# Fitting a minibinder to antitoxin YqcF

The starting design is a 65-residue minibinder that lays its third and fourth helices against antitoxin YqcF from Bacillales, covering a helix and neighboring strands. All structures and binding effects here are predictions, not experimental findings.

Target sequence: MTVSEENKVIARTALNAFEGKPKVFKYWDDNNISSVDILSCEDRNFEGILSYATLGLSDFSIGYEGNRIPLRAELVGASDFECFPNILSTCAFNIINSKFECSLGTIFKGVIEMYLPDRHMKHILFLSPFLWEDTLKTIKFEKKQVAWLMAIPISEEEKNYADKNGLQALEELFDENQINIFDLERTSVI

Starting design: MFSEAFRRLSSALRRALRRFIRRRRDDDDDDDDEDEIEMLERLLYFFGDDEELFARLLRRYGIIF

Modelled complex:
């Protein structure tokens, strides 16, 4: 079994963006049927923070299959918390197994809560990969386009605010409060 | 460790990997060693076709010099 040429390019793109000492682990769903590989690297700028990327999630639909070249995604994030790659893998299995659509502004409910029920951050919001703007650009292959979606922990209150006032309103609050996206213990902006 | 990517490595890299894996398996802590070996197999799977890159990764891990 060999990795596809597309997934080699995806892996190298993530490795180059993270620029660290890489590890790759395979994560399995609860039934041991589906798996996803996740690359991790120490963040070069922040001690104790790891950057994570799925490798090969773009083999699966995120709901944008159109009559041209489909849009697919890989998930990225950065966190100081050890179980973040498990959270990211659960997001991947929502796409692989449950066929969830996923794009900018999508919220996957409860994916933090299932690992950390006592934490204020409950959900994952997907945004553009602003930590890696210059390096995690959309990759155009012959048969698919691959975007990178960054997983951002949010609280129930932040989810409800975005549902009511729109994503842009929440993003403005994030910017005004300069939230620490790496910190699963961060204070909610609402 | 007998993957097609492993067989394509230079004999020097193959020997270094075998030596590293044997030393880990000779330690009494099998769970941590098994995870590290599995992780190295995933690195080989994704990056082993570029032998220059893979050698750089192995140097970062102290497996080769």
């Amino acid at each position: 079994m060999t990795v596809s040429e597309e997934n080699k390019v995806i892996a190298r793109t993530a490795l180059n963006a993270f620029e660290g000492k890489p590890k790759v682990f395979k994560y399995w769903d609860d039934n041991n049927i589906s798996s996803v590989d996740i690359l991790s690297c120490e963040d070069r700028n922040f001690e104790g923070i790891l950057s994570y990327a799925t490798l090969g999630l773009s083999d699966f639909s995120i709901g944008y299959e159109g009559n041209r070249i489909p849009l697919r995604a890989e998930l990225v994030g950065a966190s100081d918390f050890e179980c973040f790659p498990n959270i990211l893998s659960t997001c991947a299995f929502n796409i692989i197994n449950s066929k969830f659509e996923c794009s900018l502004g999508t919220i996957f409910k409860g994916v933090i809560e299932m690992y950390l029920p006592d934490r204020h951050m409950k959900h994952i919001l997907f945004l553009s990969p602003f930590l890696w703007e210059d390096t995690l650009k959309t990759i155009k292959f012959e048969k698919k386009q691959v975007a990178w979606l960054m997983a951002i922990p949010i609280s129930e209150e932040e989810k409800n605010y975005a549902d009511k006032n729109g994503l842009q309103a929440l993003e403005e609050l994030f910017d005004e409060n300069q939230i620490n996206i790496f910190d699963l213990e961060r204070t909610s902006v609402i | 460790m007998f993957s097609e990517a492993f067989r394509r490595l230079s004999s020097a890299l193959r020997r270094a990997l075998r030596r590293f894996i044997r030393r880990r398996r000779d330690d009494d802590d099998d769970d941590d060693d098994e995870d590290e070996i599995e992780m190295l197999e995933r690195l080989l799977y994704f990056f082993g076709d570029d032998e220059e890159l893979f050698a750089r990764l192995l140097r970062r891990y102290g497996i080769i010099f």

Residues belong to the binder unless marked as the target's. From helix 3, Met39 and Leu43 rest along the target strand Pro22 to Phe25, and Arg42 pairs with target Asp37. Phe46 sits among target Val3, Ala11, Val24, Asp37 and Leu55, while Phe47 meets target Ala11 and Leu15. Helix 4 adds Leu53, Leu57, Arg60 and Tyr61.

Each candidate is built from, and compared with, the best design so far, called the incumbent.

## Candidate 1

Q: Would F46Y with R60Q help or hurt the interaction?

A: Help, the prediction says, and both mutations carry forward. Tyr46 keeps the old ring's contacts, reaches target Asn7 and hydrogen-bonds to target Asp37. Gln60 trades a backbone hydrogen bond at target Gly20 for contact with target Lys21. The added hydroxyl plausibly helps, but neither mutation is tested alone.

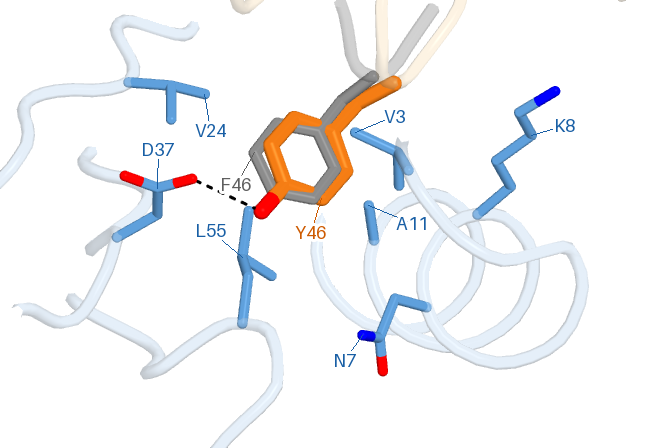
F46Y, with the old side chain gray, the new one orange, and target residues including Asn7, Val24 and Asp37 blue. Dashes in these pictures mark polar contacts in a single prediction; the text counts only contacts that most of the models share.

## Candidate 2

Q: If L43E and Q60W were made, would binding suffer?

A: Yes, predicted binding suffers badly. Glu43 hydrogen-bonds to the backbone of target Val24, and Trp60 spreads over target Lys21 to Lys23, but positions 43 and 57 both lose target Pro22. Burying a carboxylate in leucine's place may be costly.

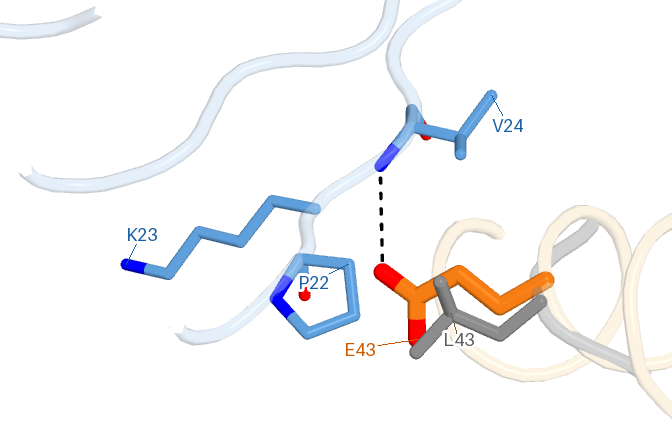
L43E beside target Pro22, Lys23 and Val24.

## Candidate 3

Q: How do D35R and L57I affect affinity?

A: Predicted affinity increases, making this the incumbent. Arg35 lies against target Phe25, which Asp35 only grazed, perhaps thanks to its longer reach. Ile57 keeps leucine's contacts with target Leu15 and Pro22.

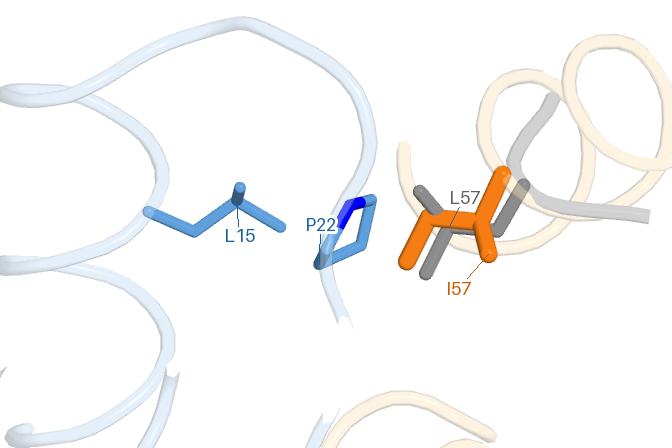
L57I beside target Leu15 and Pro22.

## Candidate 4

Q: Does the M39E, F47T variant gain or lose affinity?

A: It loses predicted affinity. Glu39 retains methionine's neighbors and adds a backbone hydrogen bond to target Val24. Thr47, however, gives up target Ala11, Arg12 and Leu15, probably being too short to replace the ring.

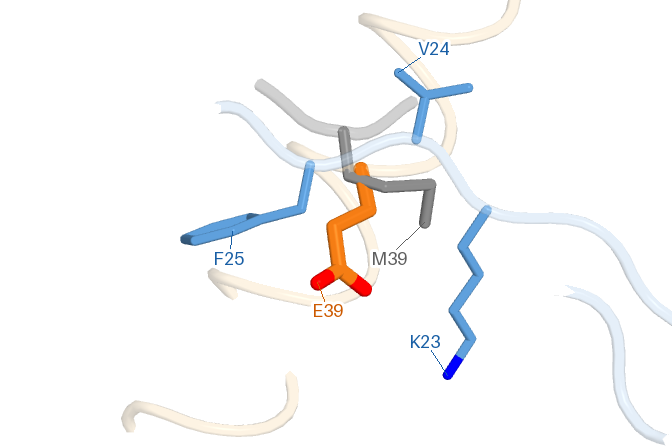
M39E beside target Lys23, Val24 and Phe25.

## Candidate 5

Q: Would M39Q with I57K help or hurt?

A: Hurt, and severely, in the model. Gln39 loses target Val24, while Lys57 exchanges nonpolar packing against target Leu15 and Pro22 for a hydrogen bond to that proline's backbone, apparently a poor trade.

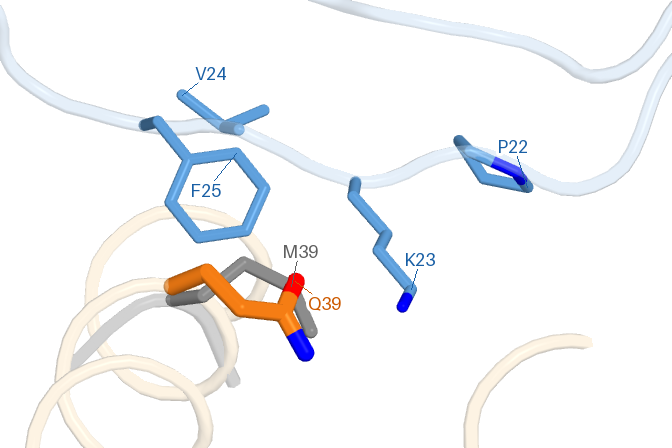
M39Q beside target Pro22 to Phe25.

## Candidate 6

Q: If R35V and Y46R were made, would binding suffer?

A: Yes, modelled binding suffers greatly. The binder adopts a different pose: Val35 leaves target Phe25 for target Gly66 and Asn67, and Arg46 pairs with target Glu101. Tyrosine's largely nonpolar pocket may not tolerate arginine.

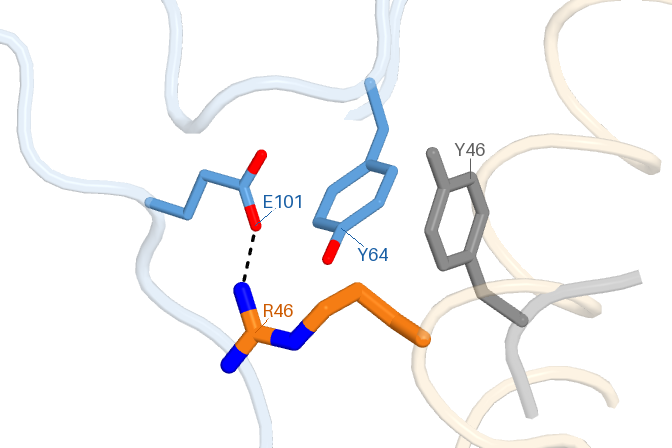
Y46R near target Tyr64 and Glu101, with the old binder overlaid on the new pose.

## Candidate 7

Q: What do R35P and L43Y do to affinity?

A: Computed affinity decreases sharply. Pro35 loses target Phe25, although Tyr43 adds target Val24 and a hydrogen bond to the backbone of target Pro22. Proline may disturb helix 3, or tyrosine may fit poorly despite its contacts.

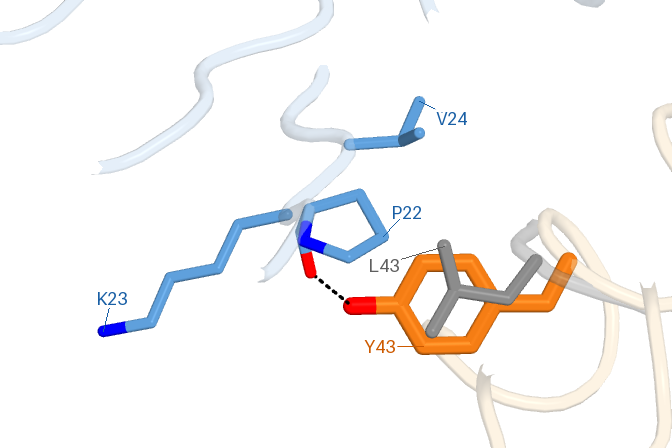
L43Y beside target Pro22, Lys23 and Val24.

## Candidate 8

Q: Does the Y46R, I57T variant gain or lose affinity?

A: It loses a great deal of predicted affinity and cannot be placed reliably, so its contacts are unknown. Removing both the pocket-filling ring and isoleucine's packing against target Leu15 and Pro22 is a likely cause.

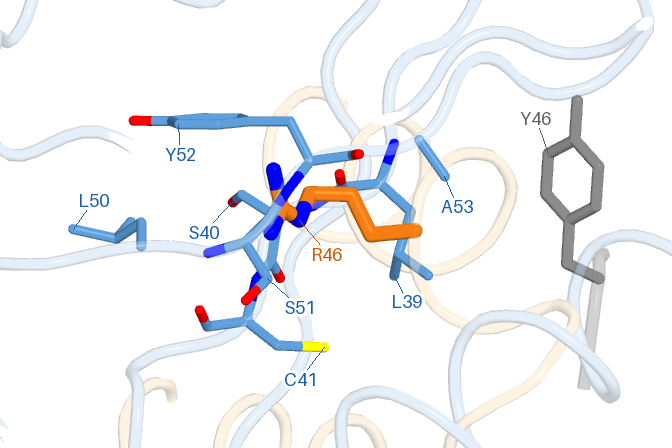
Y46R overlaid on the earlier design's pose, with target residues including Leu39, Leu50 and Tyr52.

## Candidate 9

Q: Would M39F with Q60R help or hurt?

A: Hurt, by prediction. Phe39 keeps target Lys23 and Phe25 but misses target Val24, which flexible methionine reached. Arg60 loses glutamine's hydrogen bond to target Gly20 and approaches target Arg44, where repulsion may contribute.

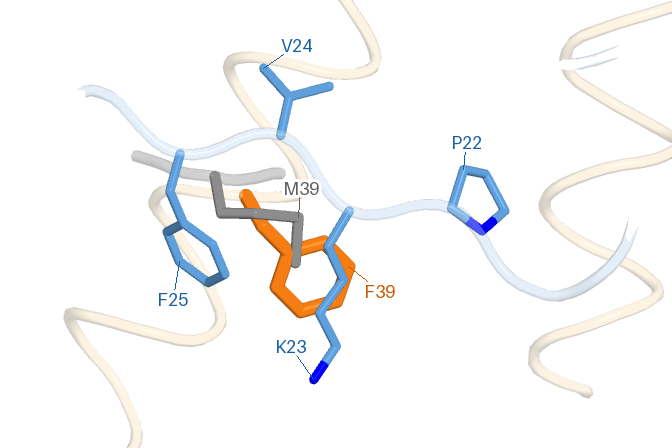
M39F beside target Pro22 to Phe25.

## Candidate 10

Q: If Y45D and Y61H were made, would binding suffer?

A: No, binding is predicted to improve, and both mutations are kept. Asp45 gives up target Met1 and only brushes target Val3 and Lys8, whose positive charge may suit it. His61 preserves tyrosine's contact with target Lys21 and its hydrogen bond to the backbone of target Pro22, and adds target Lys23. Leu43 also gains target Val24.

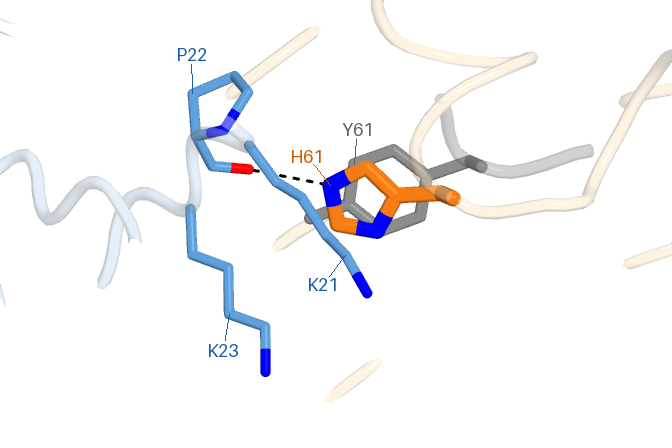
Y61H beside target Lys21, Pro22 and Lys23.

## Candidate 11

Q: How do R14K and G48I affect affinity?

A: Predicted affinity decreases. Neither position steadily touches the target before or after, so contacts do not explain this. The loop may need glycine's flexibility.

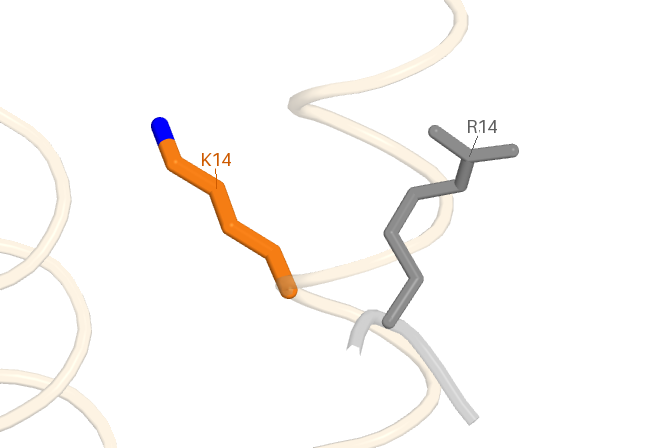
R14K, with the old binder overlaid on the new pose and no target residue near enough to draw.

## Candidate 12

Q: Does the R35L, F47M variant gain or lose affinity?

A: It loses heavily in computed affinity. Leu35 still meets target Phe25, but Met47 lets go of target Ala11 and Leu15. This suggests that hydrophobicity without the ring's shape is insufficient there.

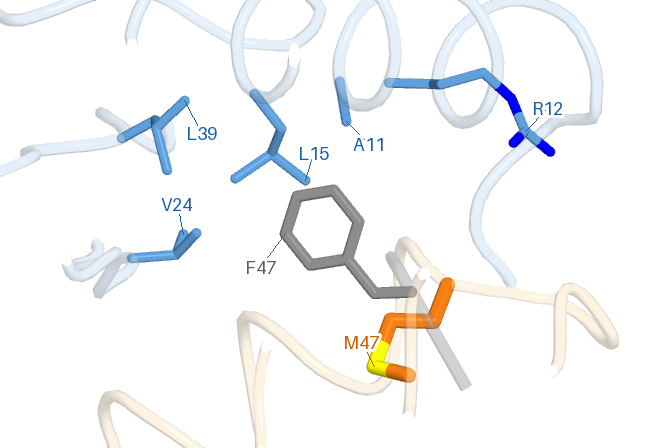
F47M with target residues including Ala11, Arg12 and Leu15.

## Candidate 13

Q: Would L43K with I57T help or hurt?

A: Hurt greatly, in a prediction that finds no dependable pose. Both old side chains covered target Pro22, and charged or small polar replacements probably match its nonpolar ring poorly.

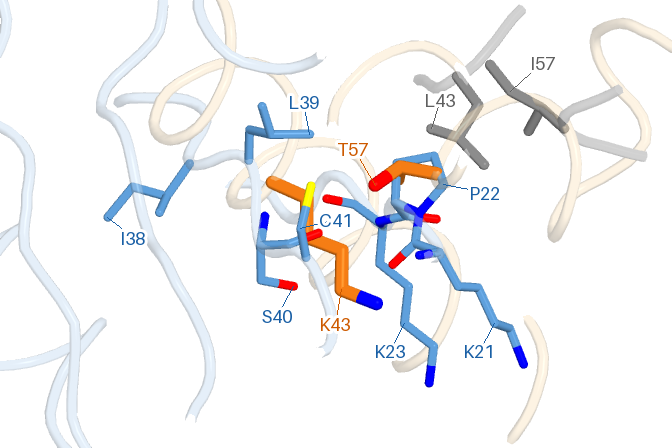
L43K and I57T overlaid on the earlier design's pose, with target residues including Lys21, Pro22 and Lys23.

## Candidate 14

Q: If D45Y and Y46I were made, would binding suffer?

A: Yes, it is expected to suffer. Tyr45 regains target Met1, but Ile46 loses target Val3, Asn7 and Ala11, along with the hydrogen bond to target Asp37. Isoleucine seems to fill only part of the pocket.

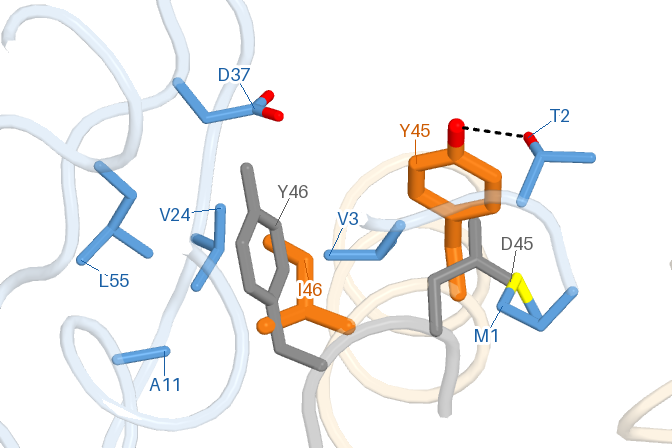
Y46I and D45Y with target residues including Met1, Val3, Val24 and Asp37.

## Candidate 15

Q: What do D49Y and H61E do to affinity?

A: Modelled affinity decreases. Tyr49 hydrogen-bonds to target Arg12 but forfeits the salt bridge to target Lys8. Glu61 pairs with target Lys23 but loses histidine's packing and its bond to target Pro22. The new interactions apparently fail to repay the old.

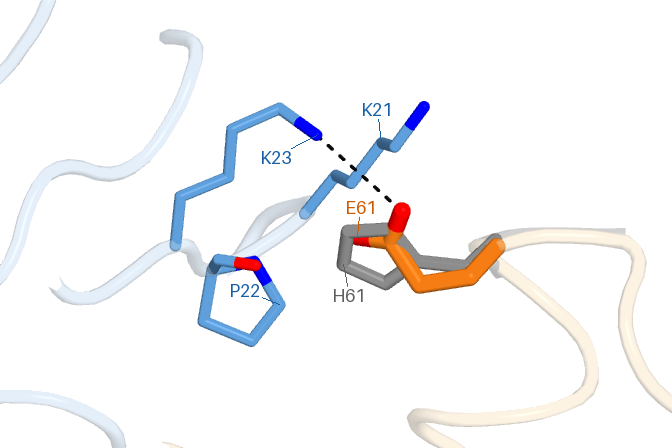
H61E beside target Lys21, Pro22 and Lys23.

## Candidate 16

Q: Does the D45Y, F47I variant gain or lose affinity?

A: It loses predicted affinity by a wide margin. Tyr45 reaches target Met1, but Ile47 loses target Ala11 and merely skims target Arg12 and Leu15. Asp49's salt bridge also disappears. A branched side chain seems a poor substitute for the ring.

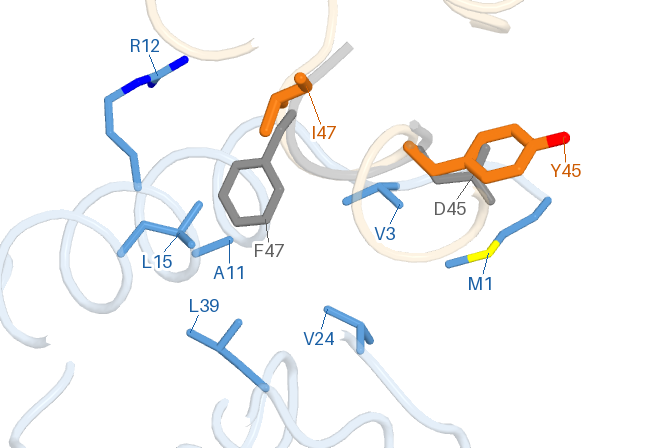
F47I and D45Y with target residues including Met1, Ala11 and Leu15.

## Candidate 17

Q: Would L43A with F47Y help or hurt?

A: Hurt badly, the model says. Tyr47 keeps the ring's contacts and hydrogen-bonds to the backbone of target Ala11, while Ala43 nearly abandons target Pro22 to Val24. The resulting gap is a plausible cause, though the hydroxyl could also carry a cost.

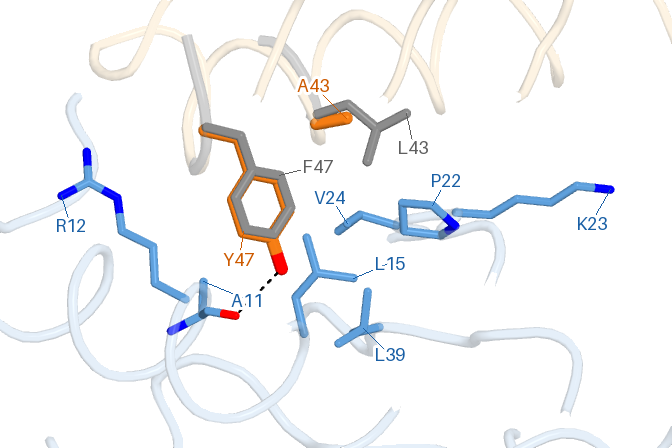
F47Y and L43A with target residues including Ala11, Leu15, Pro22 and Val24.

## Candidate 18

Q: If L53V and I57H were made, would binding suffer?

A: Yes, predicted binding falls steeply. The shorter Val53 keeps target Leu15 but loses target Arg12. His57, like lysine earlier, replaces packing against target Pro22 with a bond to its backbone, and Leu43 loses target Lys23 and Val24. The interface probably loosens.

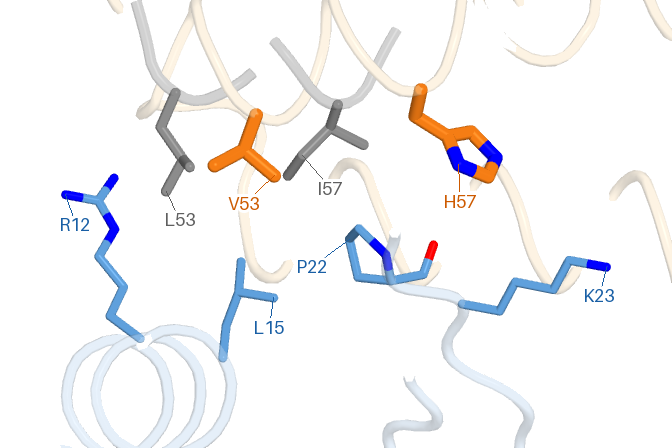
L53V and I57H with target Arg12, Leu15, Pro22 and Lys23.

## What the target wants

Candidate 10 is the best design, with far better predicted binding than the start and a confidently modelled interface. It carries D35R, Y45D, F46Y, L57I, R60Q and Y61H.

Final sequence: MFSEAFRRLSSALRRALRRFIRRRRDDDDDDDDEREIEMLERLLDYFGDDEELFARILRQHGIIF

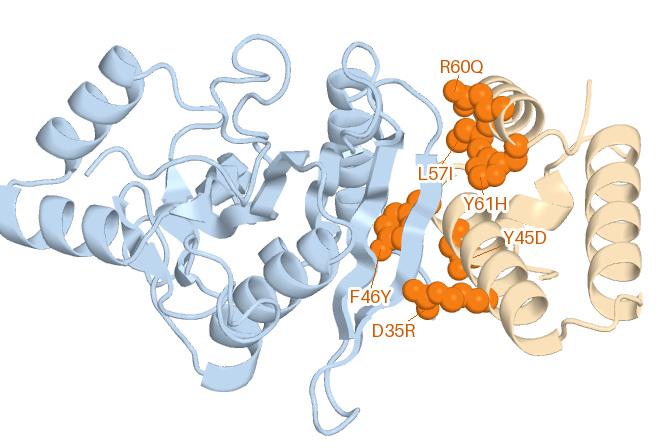
The final complex, with the target pale blue, the binder pale orange and the mutated side chains as orange spheres.

Because mutations came in pairs, preferences at single positions are inferences. The predictions favor two aromatic anchors: tyrosine at 46, filling the pocket and bonding to target Asp37, and phenylalanine at 47, against target Ala11 and Leu15. Around these they favor aliphatic side chains, with Met39, Leu43 and Ile57 along target Pro22 to Phe25 and Leu53 against the target helix.

At the rim, the favored arrangement has Arg35 on target Phe25, Arg42 paired with target Asp37, Asp45 and Asp49 near target Lys8, and Gln60 and His61 bonding to the backbone of target Gly20 and Pro22.

The predictions disfavor charged or polar replacements at 39, 43 and 57, rings at 39 or 43, shortening 43 or 53, and removing either aromatic anchor. Candidates that gain a backbone hydrogen bond while surrendering nonpolar packing are consistently predicted to bind less well.